The starting design is a 113-residue nanobody set against a helical stretch and neighbouring loop residues of a YARHG domain-containing protein from Rhodobium. All structures and binding effects here are model predictions, and experiments might show something different.

Target sequence: MTTTRISTRLAVAAALAAPLMLGIAAQPAAAKDIQDICRNYAQRAVDDNAENVRMNCGFNGNRWNASKQFHAAWCRERKANRGKMRDQEQERAKQLQKCANKNKPRRDKKG

Starting nanobody: EVQLVESGGGVVQPGGSLRLSCVASRIGYRLKESAWYRQTPGNQRDWLATIMSDGFKVYADSVKGRFTVSRDNAKNTVYLQMNSLRPEDTALYYCRDDATGYWGQGTLVTVSS

Structure prediction before any mutation:
Amino acid sequence: MTTTRISTRLAVAAALAAPLMLGIAAQPAAAKDIQDICRNYAQRAVDDNAENVRMNCGFNGNRWNASKQFHAAWCRERKANRGKMRDQEQERAKQLQKCANKNKPRRDKKG
Amino acid sequence: EVQLVESGGGVVQPGGSLRLSCVASRIGYRLKESAWYRQTPGNQRDWLATIMSDGFKVYADSVKGRFTVSRDNAKNTVYLQMNSLRPEDTALYYCRDDATGYWGQGTLVTVSS
Repeated sequence: MTTTRISTRLAVAAALAAPLMLGIAAQPAAAKDIQDICRNYAQRAVDDNAENVRMNCGFNGNRWNASKQFHAAWCRERKANRGKMRDQEQERAKQLQKCANKNKPRRDKKG
Repeated sequence: EVQLVESGGGVVQPGGSLRLSCVASRIGYRLKESAWYRQTPGNQRDWLATIMSDGFKVYADSVKGRFTVSRDNAKNTVYLQMNSLRPEDTALYYCRDDATGYWGQGTLVTVSS
């Protein structure tokens, strides 16, 4: 259920927030963009590995590294190169699709 | 079957250095994509550094600038050079073969005055 917001805080909160906003130095836009891009990429990479584990696909290697830190660091060292990120994401998606096809619900037996 | 073997751990004072080595037990097996991890009691293994097959290196923020991963192809050995060691670097250090997912047994590093 939606929580009703209390609307009586506007003037004082705005005044207090302004000095904090002015105290933050502008970061270079390119550096901030790379950090955000690589954080989001790394999250997608570990989400893909969570599917690898959930479906018991058994994929290994750096493409499937479980560490979000690894994927973020890799992305930053590649300067958020879009082609390299896309190549990794496309290969993970292809392998997961092949794994999912083998695990079709009706005949998922071990022996 | 391939077994990875770490060596070079020991006791060192804060600010000191150690070099860890990782080899494969099987002659002819090539260490091309290797990584270093460490583990403290009660915690999961933390990734530290990776060297890719093309020599590209990636480091965790916590060790970048202090640790260097390298590979000597002639010796089929992967190294972790650890400088400016701190008490919080105390851990069991593992190498991992990224292609197969196999781990070594670990080598203990203790940083203590």

Residues are numbered sequentially along each chain, not by an antibody scheme. The binder's Trp47, Thr50, Met52, Phe56 and Val58 cover a largely helical surface that includes the target's Phe70, Ala73, Trp74, Glu77 and Arg78. Framework residues Asp61 and Lys64 form salt bridges with the target's Arg76 and Glu77. On the loop side, the binder's Glu33 and Tyr37 hydrogen-bond to the target's Asn62 and Asn65, while Asp98 and Thr100 make backbone hydrogen bonds to its Gly61 and Asn60. Each candidate is built on the incumbent, the best design so far, and compared with it.

Does tyrosine in place of Glu33, in CDR1, impair binding? Yes, the predicted loss is large. Glutamate hydrogen-bonds to the target's Asn62, whereas tyrosine finds no stable partner. A bulky ring is probably a poor stand-in for a carboxylate that can accept a bond from the asparagine's amide.

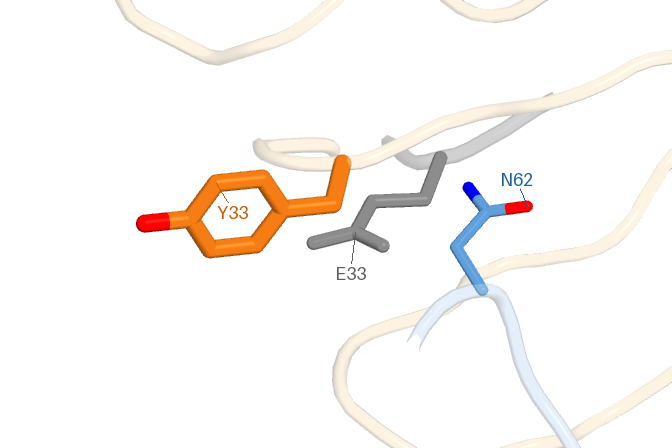
Tyrosine in place of Glu33 beside the target's Asn62, with the old side chain gray, the new one orange and target residues blue. Only one of the repeated predictions is pictured each time, with dashes for its possible hydrogen bonds; the text counts only contacts that most of the models share.

Assume aspartate is introduced in place of Gly101, in CDR3. Is binding predicted to drop? Yes, sharply. Glycine only grazes the target's Asn60, yet the candidate cannot be placed reliably on the target. The loop may need glycine's small size or backbone freedom here.

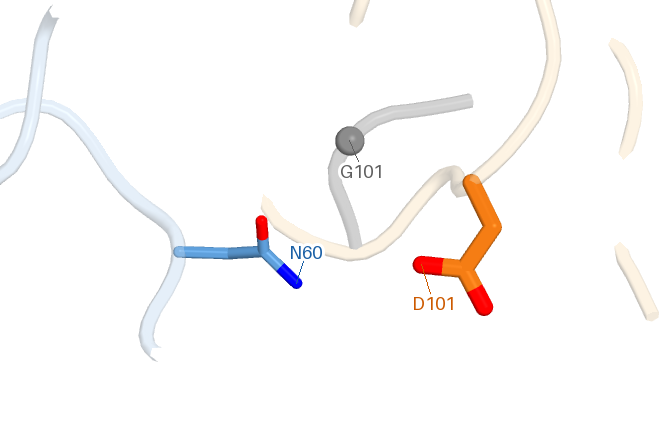
Aspartate in place of Gly101, overlaid on the earlier pose near the target's Asn60.

How does a candidate with tyrosine in place of Phe56 and leucine in place of Val58, both in CDR2, compare? It is predicted to bind about as well as the incumbent, which stays. Tyrosine keeps the packing against the target's Arg78 but gives up Glu77. Leucine reaches the target's Phe70, Trp74 and Glu77, where valine meets Ala73 and Trp74. The pair seems to redistribute packing without improving it.

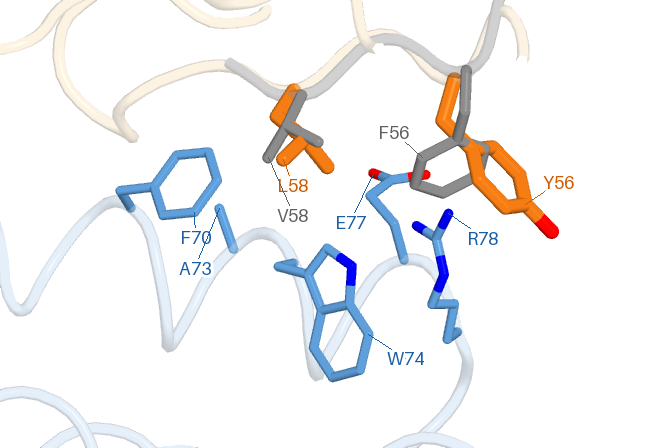
Tyrosine at 56 and leucine at 58, with the target's Phe70, Ala73, Trp74, Glu77 and Arg78.

Is it worth putting arginine in place of both Thr50 in CDR2 and Asp98 in CDR3? Probably not, as binding is predicted to fall steeply. Threonine rests on the target's Phe70, and aspartate lies against Asn62 while pairing backbones with Gly61. With the arginines, no dependable pose emerges. Long, positive side chains may crowd these sites, though neither substitution can be blamed individually.

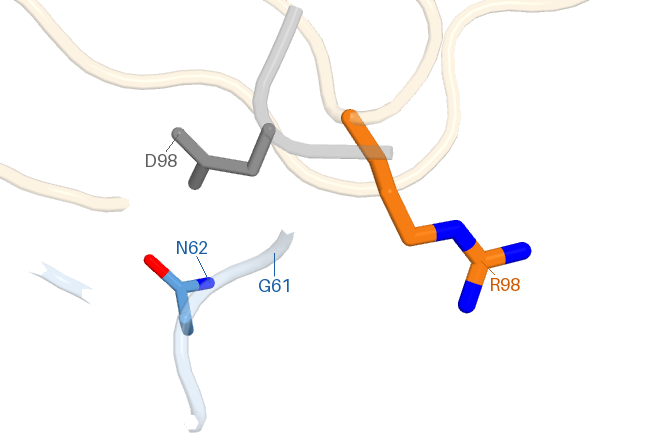
Arginine in place of Asp98, overlaid on the earlier pose with the target's Gly61 and Asn62.

Does serine in place of Thr100, in CDR3, enhance affinity? No, predicted affinity is diminished. The backbone bond to the target's Asn60 goes, as do Asp98's contacts with the target's Gly61 and Asn62 and Trp47's with its Ala73. New contacts from the binder's Thr50 and Phe56 do not compensate. Serine lacks only a methyl group, so threonine's branching may help hold the loop in shape.

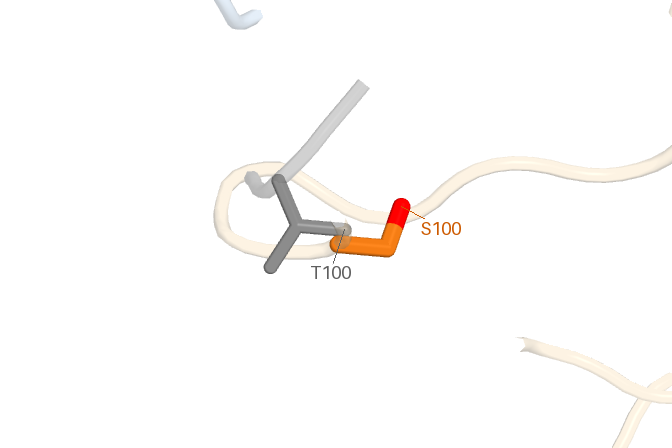
Serine in place of Thr100, with no target residue near enough to draw.

With aspartate in place of Glu33, does the binder hold the target any differently? Yes, it is predicted to hold better, and this candidate becomes the incumbent. Both acids hydrogen-bond to the target's Asn62, so the contacts alone do not explain the gain. Being one carbon shorter, aspartate may make the same bond with less flexibility to give up.

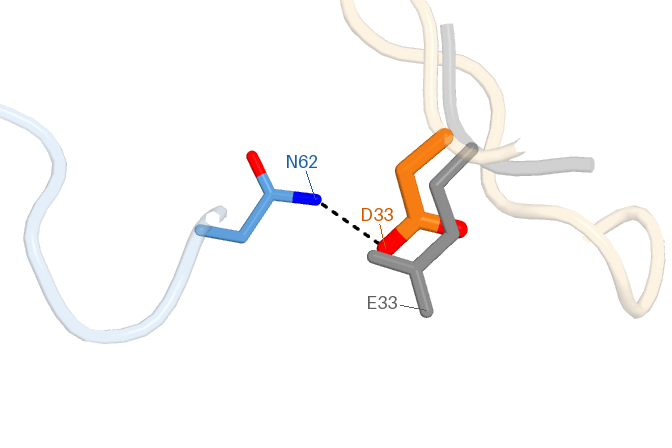
Aspartate in place of Glu33, beside the target's Asn62.

Does combining arginine in place of Lys57, in CDR2, with glycine in place of Ala99, in CDR3, impair binding? Yes, severely, in the prediction. The old residues only brush the target's Glu77 and Asn60, respectively, and the new ones make no lasting contact. The binder's Thr50 gains a hydrogen bond to the target's Asn62, but Asp33 loses its own, and Asp98 comes away from the target's Gly61 and Asn62. The damage appears to be indirect.

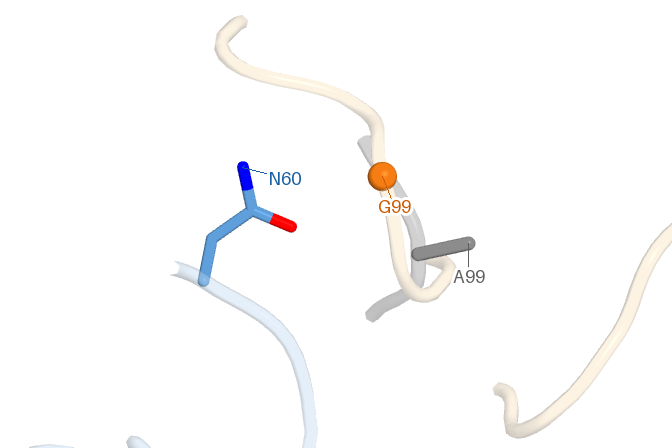
Glycine in place of Ala99, near the target's Asn60.

Suppose glutamate goes in place of Asp98 and glycine in place of Ala99. Is binding predicted to drop? No, it is predicted to rise, and both substitutions enter the incumbent. Glutamate preserves the backbone bond to the target's Gly61 and the packing on Asn62, while glycine lightly touches Gly61 as well as Asn60. The pair may let CDR3 settle more comfortably. Glycine also features in the previous candidate, so its effect cannot be read apart from its partner's.

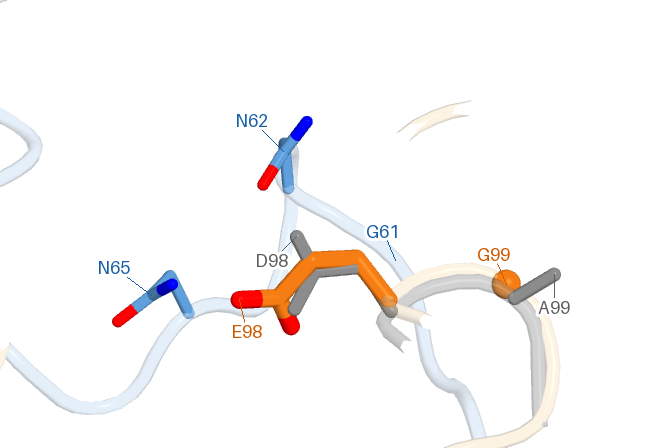
Glutamate at 98 and glycine at 99, with the target's Gly61, Asn62 and Asn65.

How does phenylalanine in place of Tyr29, in CDR1, compare with the incumbent? Predicted binding is essentially the same, and the substitution is not kept. Neither ring makes a steady contact with the target, so the missing hydroxyl presumably has little to do there.

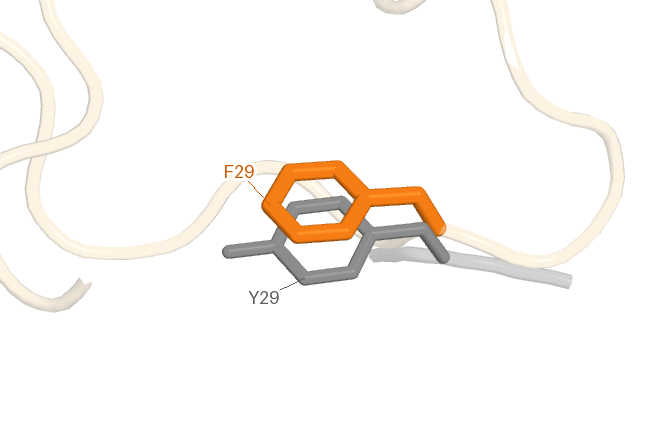
Phenylalanine in place of Tyr29, with no target residue within drawing range.

Would threonine in place of Phe56, together with tyrosine in place of Gly101, be worthwhile? Probably not, since a large fall in binding is predicted. Threonine still packs on the target's Glu77 and Arg78 and adds a hydrogen bond to Arg78, while tyrosine merely skims the target's Gly58 and Asn60. Some contacts form elsewhere, including a salt bridge from the binder's Asp54 to the target's Arg78. However, Lys64 loses its salt bridge, Glu98 its backbone bond and Met52 its contact with the target's Asn62. Either substitution could be responsible.

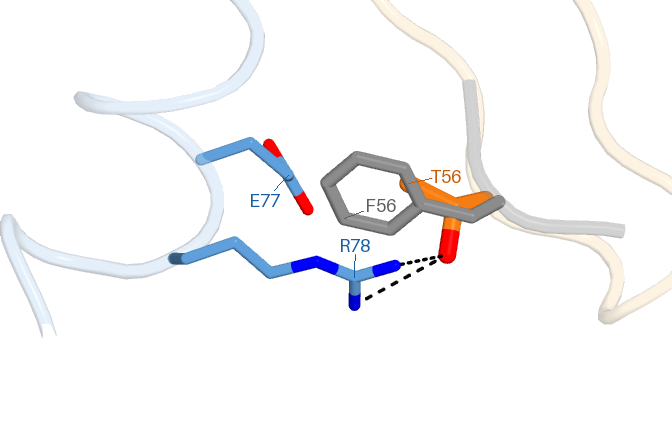
Threonine in place of Phe56 with the target's Glu77 and Arg78, the old binder overlaid on the new pose.

Does a candidate with tyrosine in place of Met52 and aspartate in place of Ser53, both in CDR2, show enhanced affinity? Yes, predicted affinity is enhanced, and it takes over as the incumbent. Methionine packs on the target's Asn62 and Phe70, tyrosine only on Asn62, and position 53 has no steady contact before or after. The contacts leave the gain unexplained, though a flat ring may suit the asparagine's amide, or aspartate may steady the loop.

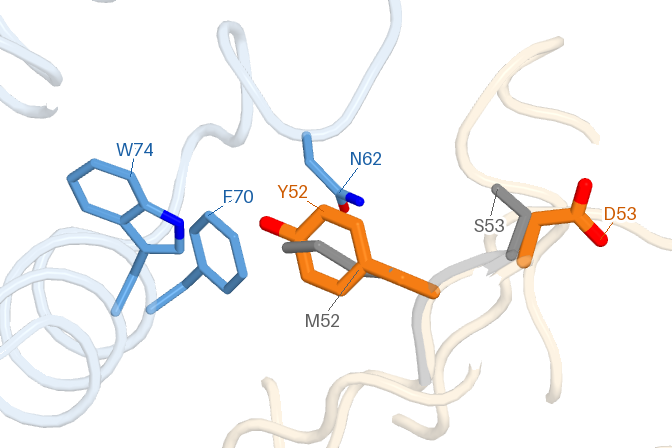
Tyrosine at 52 and aspartate at 53, with the target's Asn62, Phe70 and Trp74.

If we swap in leucine in place of Val58 and phenylalanine in place of Gly99, does the hold change? Yes, it is predicted to weaken greatly. Leucine again trades the target's Ala73 for Phe70 and Glu77 while keeping Trp74. Phenylalanine grazes the target's Asn60 and loses glycine's touch on Gly61. Leucine is tolerated in an earlier pairing, so suspicion falls on the bulky ring in CDR3, without proof.

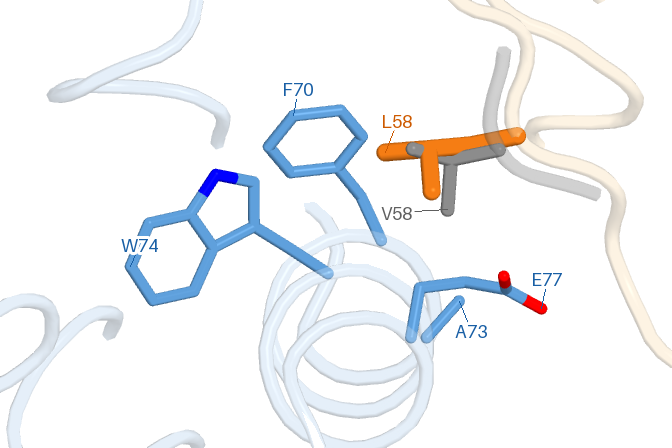
Leucine in place of Val58, with the target's Phe70, Ala73, Trp74 and Glu77.

Does isoleucine in place of Thr50 impair binding? Yes, predicted binding is badly impaired. Isoleucine keeps the packing on the target's Phe70 and adds Asn62. The binder's Tyr52, Val58 and Glu98 also gain contacts, so the contacts do not account for the loss. Perhaps a larger, wholly nonpolar side chain fits poorly so close to the target's polar loop.

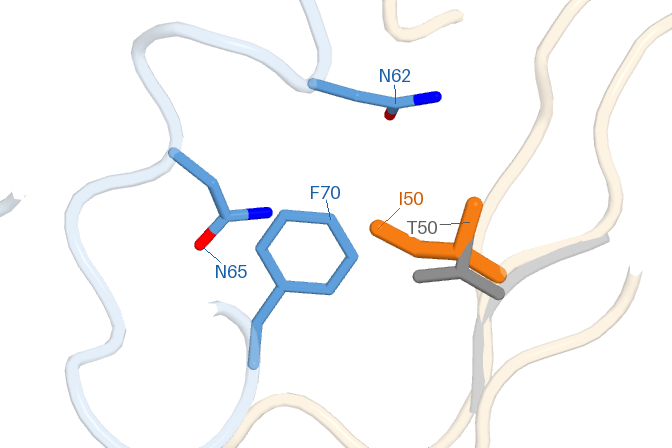
Isoleucine in place of Thr50, with the target's Asn62, Asn65 and Phe70.

Assume phenylalanine in place of Tyr59, in CDR2, and proline in place of Gly99. Is binding predicted to drop? No, it is predicted to stay level, and the incumbent remains. Either ring at 59 just brushes the target's Ala73. Proline keeps a slight contact with the target's Asn60 but not Gly61, and Tyr52 gains packing and a hydrogen bond with its Trp74. That rigid proline is tolerated suggests position 99 does not depend on flexibility.

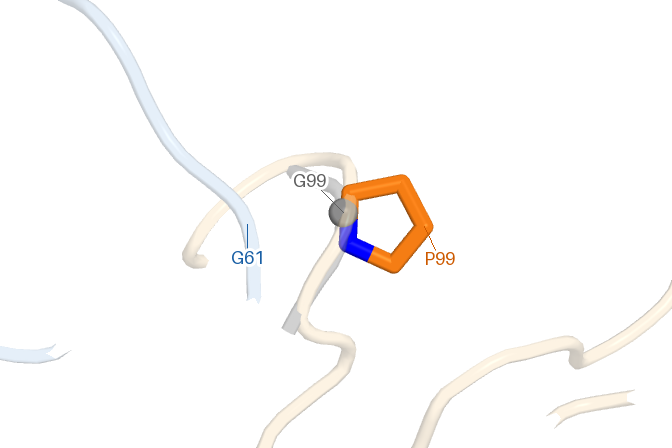
Proline in place of Gly99, near the target's Gly61.

How does the binder fare with glutamine in place of Tyr52 and aspartate in place of Phe56? It is predicted to bind far more weakly than the incumbent. Glutamine makes only glancing contacts where tyrosine packs on the target's Asn62. Aspartate replaces packing on the target's Glu77 and Arg78 with a salt bridge to Arg78. Val58 also leaves the target's Trp74, and Glu98 its Asn62. One charge pair seems a poor exchange for two aromatic surfaces.

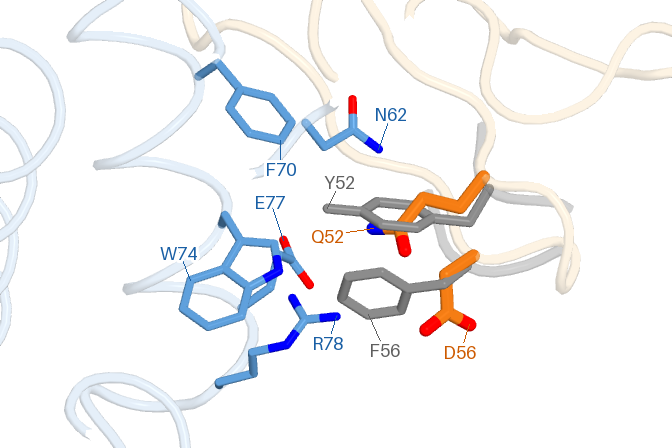
Glutamine at 52 and aspartate at 56, with the target's Asn62, Phe70, Trp74, Glu77 and Arg78.

Is methionine in place of Tyr52, with tryptophan in place of Phe56, worth having? Probably not, as binding is predicted to fall. Methionine regains the target's Phe70 alongside Asn62, and tryptophan adds Trp74 to Glu77 and Arg78. Meanwhile the binder's Val58 shifts from the target's Trp74 to Phe70. The larger ring may displace its neighbour, or the loss of tyrosine may be the cost.

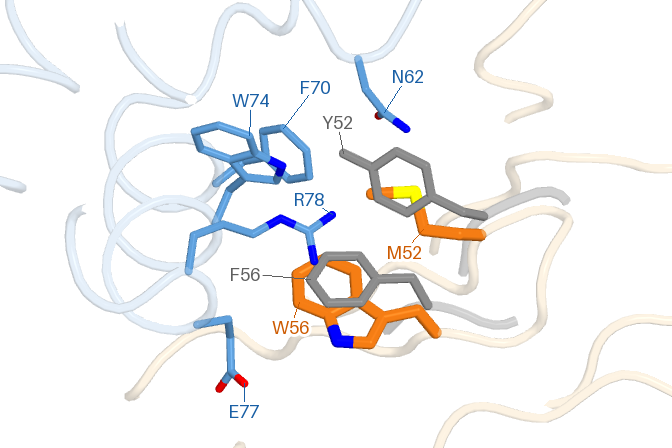
Methionine at 52 and tryptophan at 56, with the target's Asn62, Phe70, Trp74, Glu77 and Arg78.

Do serine in place of Asp33 and alanine in place of Val58 enhance affinity? No, predicted affinity is greatly diminished, and the candidate has no trustworthy pose. Aspartate bonds to the target's Asn62, and valine packs on its Ala73 and Trp74. Shrinking both plausibly loosens the loop and helix contacts at once.

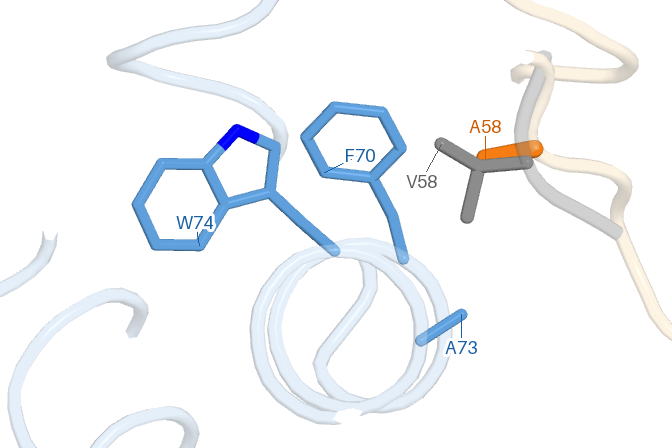
Alanine in place of Val58, with the target's Phe70, Ala73 and Trp74.

With serine in place of Thr50 and valine in place of Tyr59, does the binder hold on any differently? Not really, by the prediction, so neither is adopted. Serine packs on the target's Phe70 as threonine does, and valine, like tyrosine, scarcely reaches Ala73. Set beside the isoleucine result, this suggests that position 50 suits a small side chain with a hydroxyl.

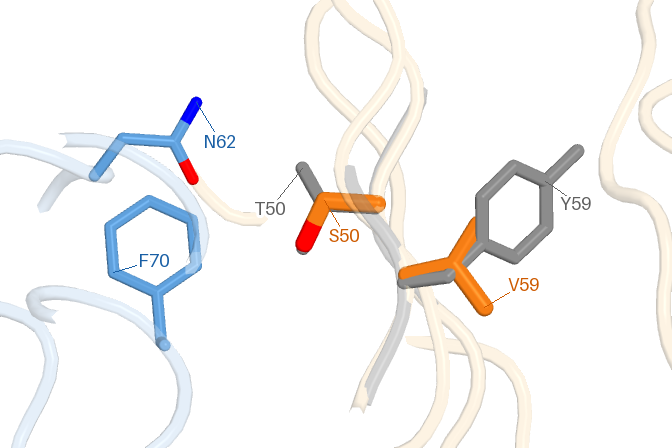
Serine at 50 and valine at 59, with the target's Asn62 and Phe70.

Does proline in place of Phe56, combined with tyrosine in place of Gly101, impair binding? Yes, the predicted loss is heavy, and the binder cannot be positioned with confidence. The ring that packs on the target's Glu77 and Arg78 is gone, and a bulky residue replaces the glycine beside its Asn60. Proline may also distort CDR2, but the two effects cannot be separated.

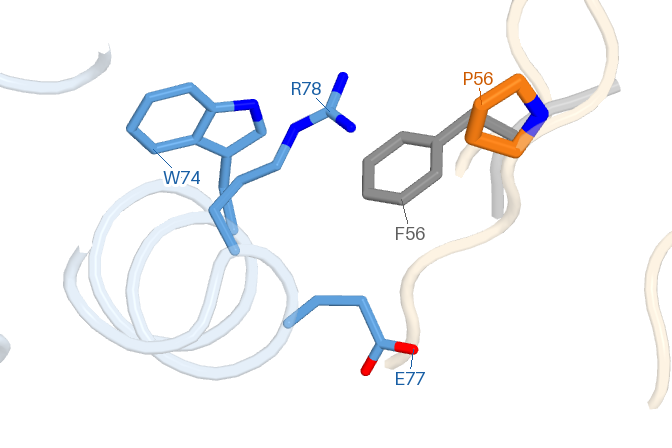
Proline in place of Phe56, overlaid on the earlier pose with the target's Trp74, Glu77 and Arg78.

The best design overall carries Asp33, Tyr52, Asp53, Glu98 and Gly99. It is predicted to bind far better than the starting nanobody, and its modelled interface is a confident one.

Final sequence: EVQLVESGGGVVQPGGSLRLSCVASRIGYRLKDSAWYRQTPGNQRDWLATIYDDGFKVYADSVKGRFTVSRDNAKNTVYLQMNSLRPEDTALYYCRDEGTGYWGQGTLVTVSS

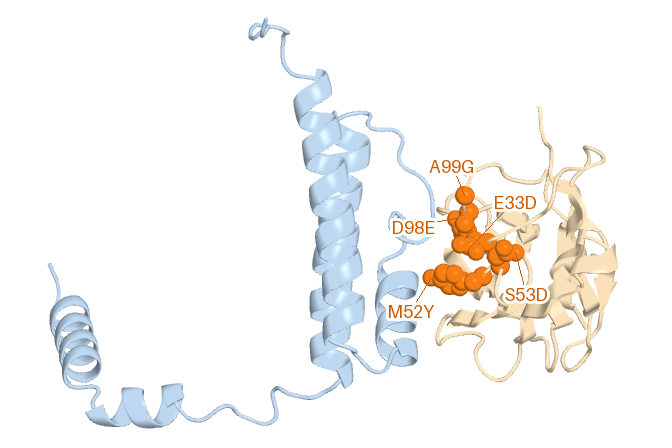
The final complex, with the target pale blue, the binder pale orange and side chains that differ from the start as orange spheres.

Against the target's loop, the predictions favor a short acid at binder position 33 to hydrogen-bond with Asn62, and a CDR3 that keeps its backbone bonds to Gly61 and Asn60. That means threonine at 100, glycine at 101 and, as a pair, glutamate at 98 with glycine at 99. Tyrosine at 52, introduced alongside aspartate at 53, also packs on the target's Asn62.

Against the helix, they favor a small hydroxyl-bearing residue at 50 on the target's Phe70, a phenylalanine-sized ring at 56 over Glu77 and Arg78, and a medium aliphatic side chain at 58 against Trp74. The binder's Tyr37, Trp47, Asp61 and Lys64 complete the interface, though none is varied, while positions 29 and 59 appear forgiving.

The predictions argue against tyrosine at 33, isoleucine at 50, serine at 100 and aspartate at 101. Paired substitutions also cast doubt on arginine at 50, 57 or 98, large rings at 99 or 101, and giving up the ring at 56. Extra contacts alone are a poor guide, because several candidates gain them and are still predicted to bind worse.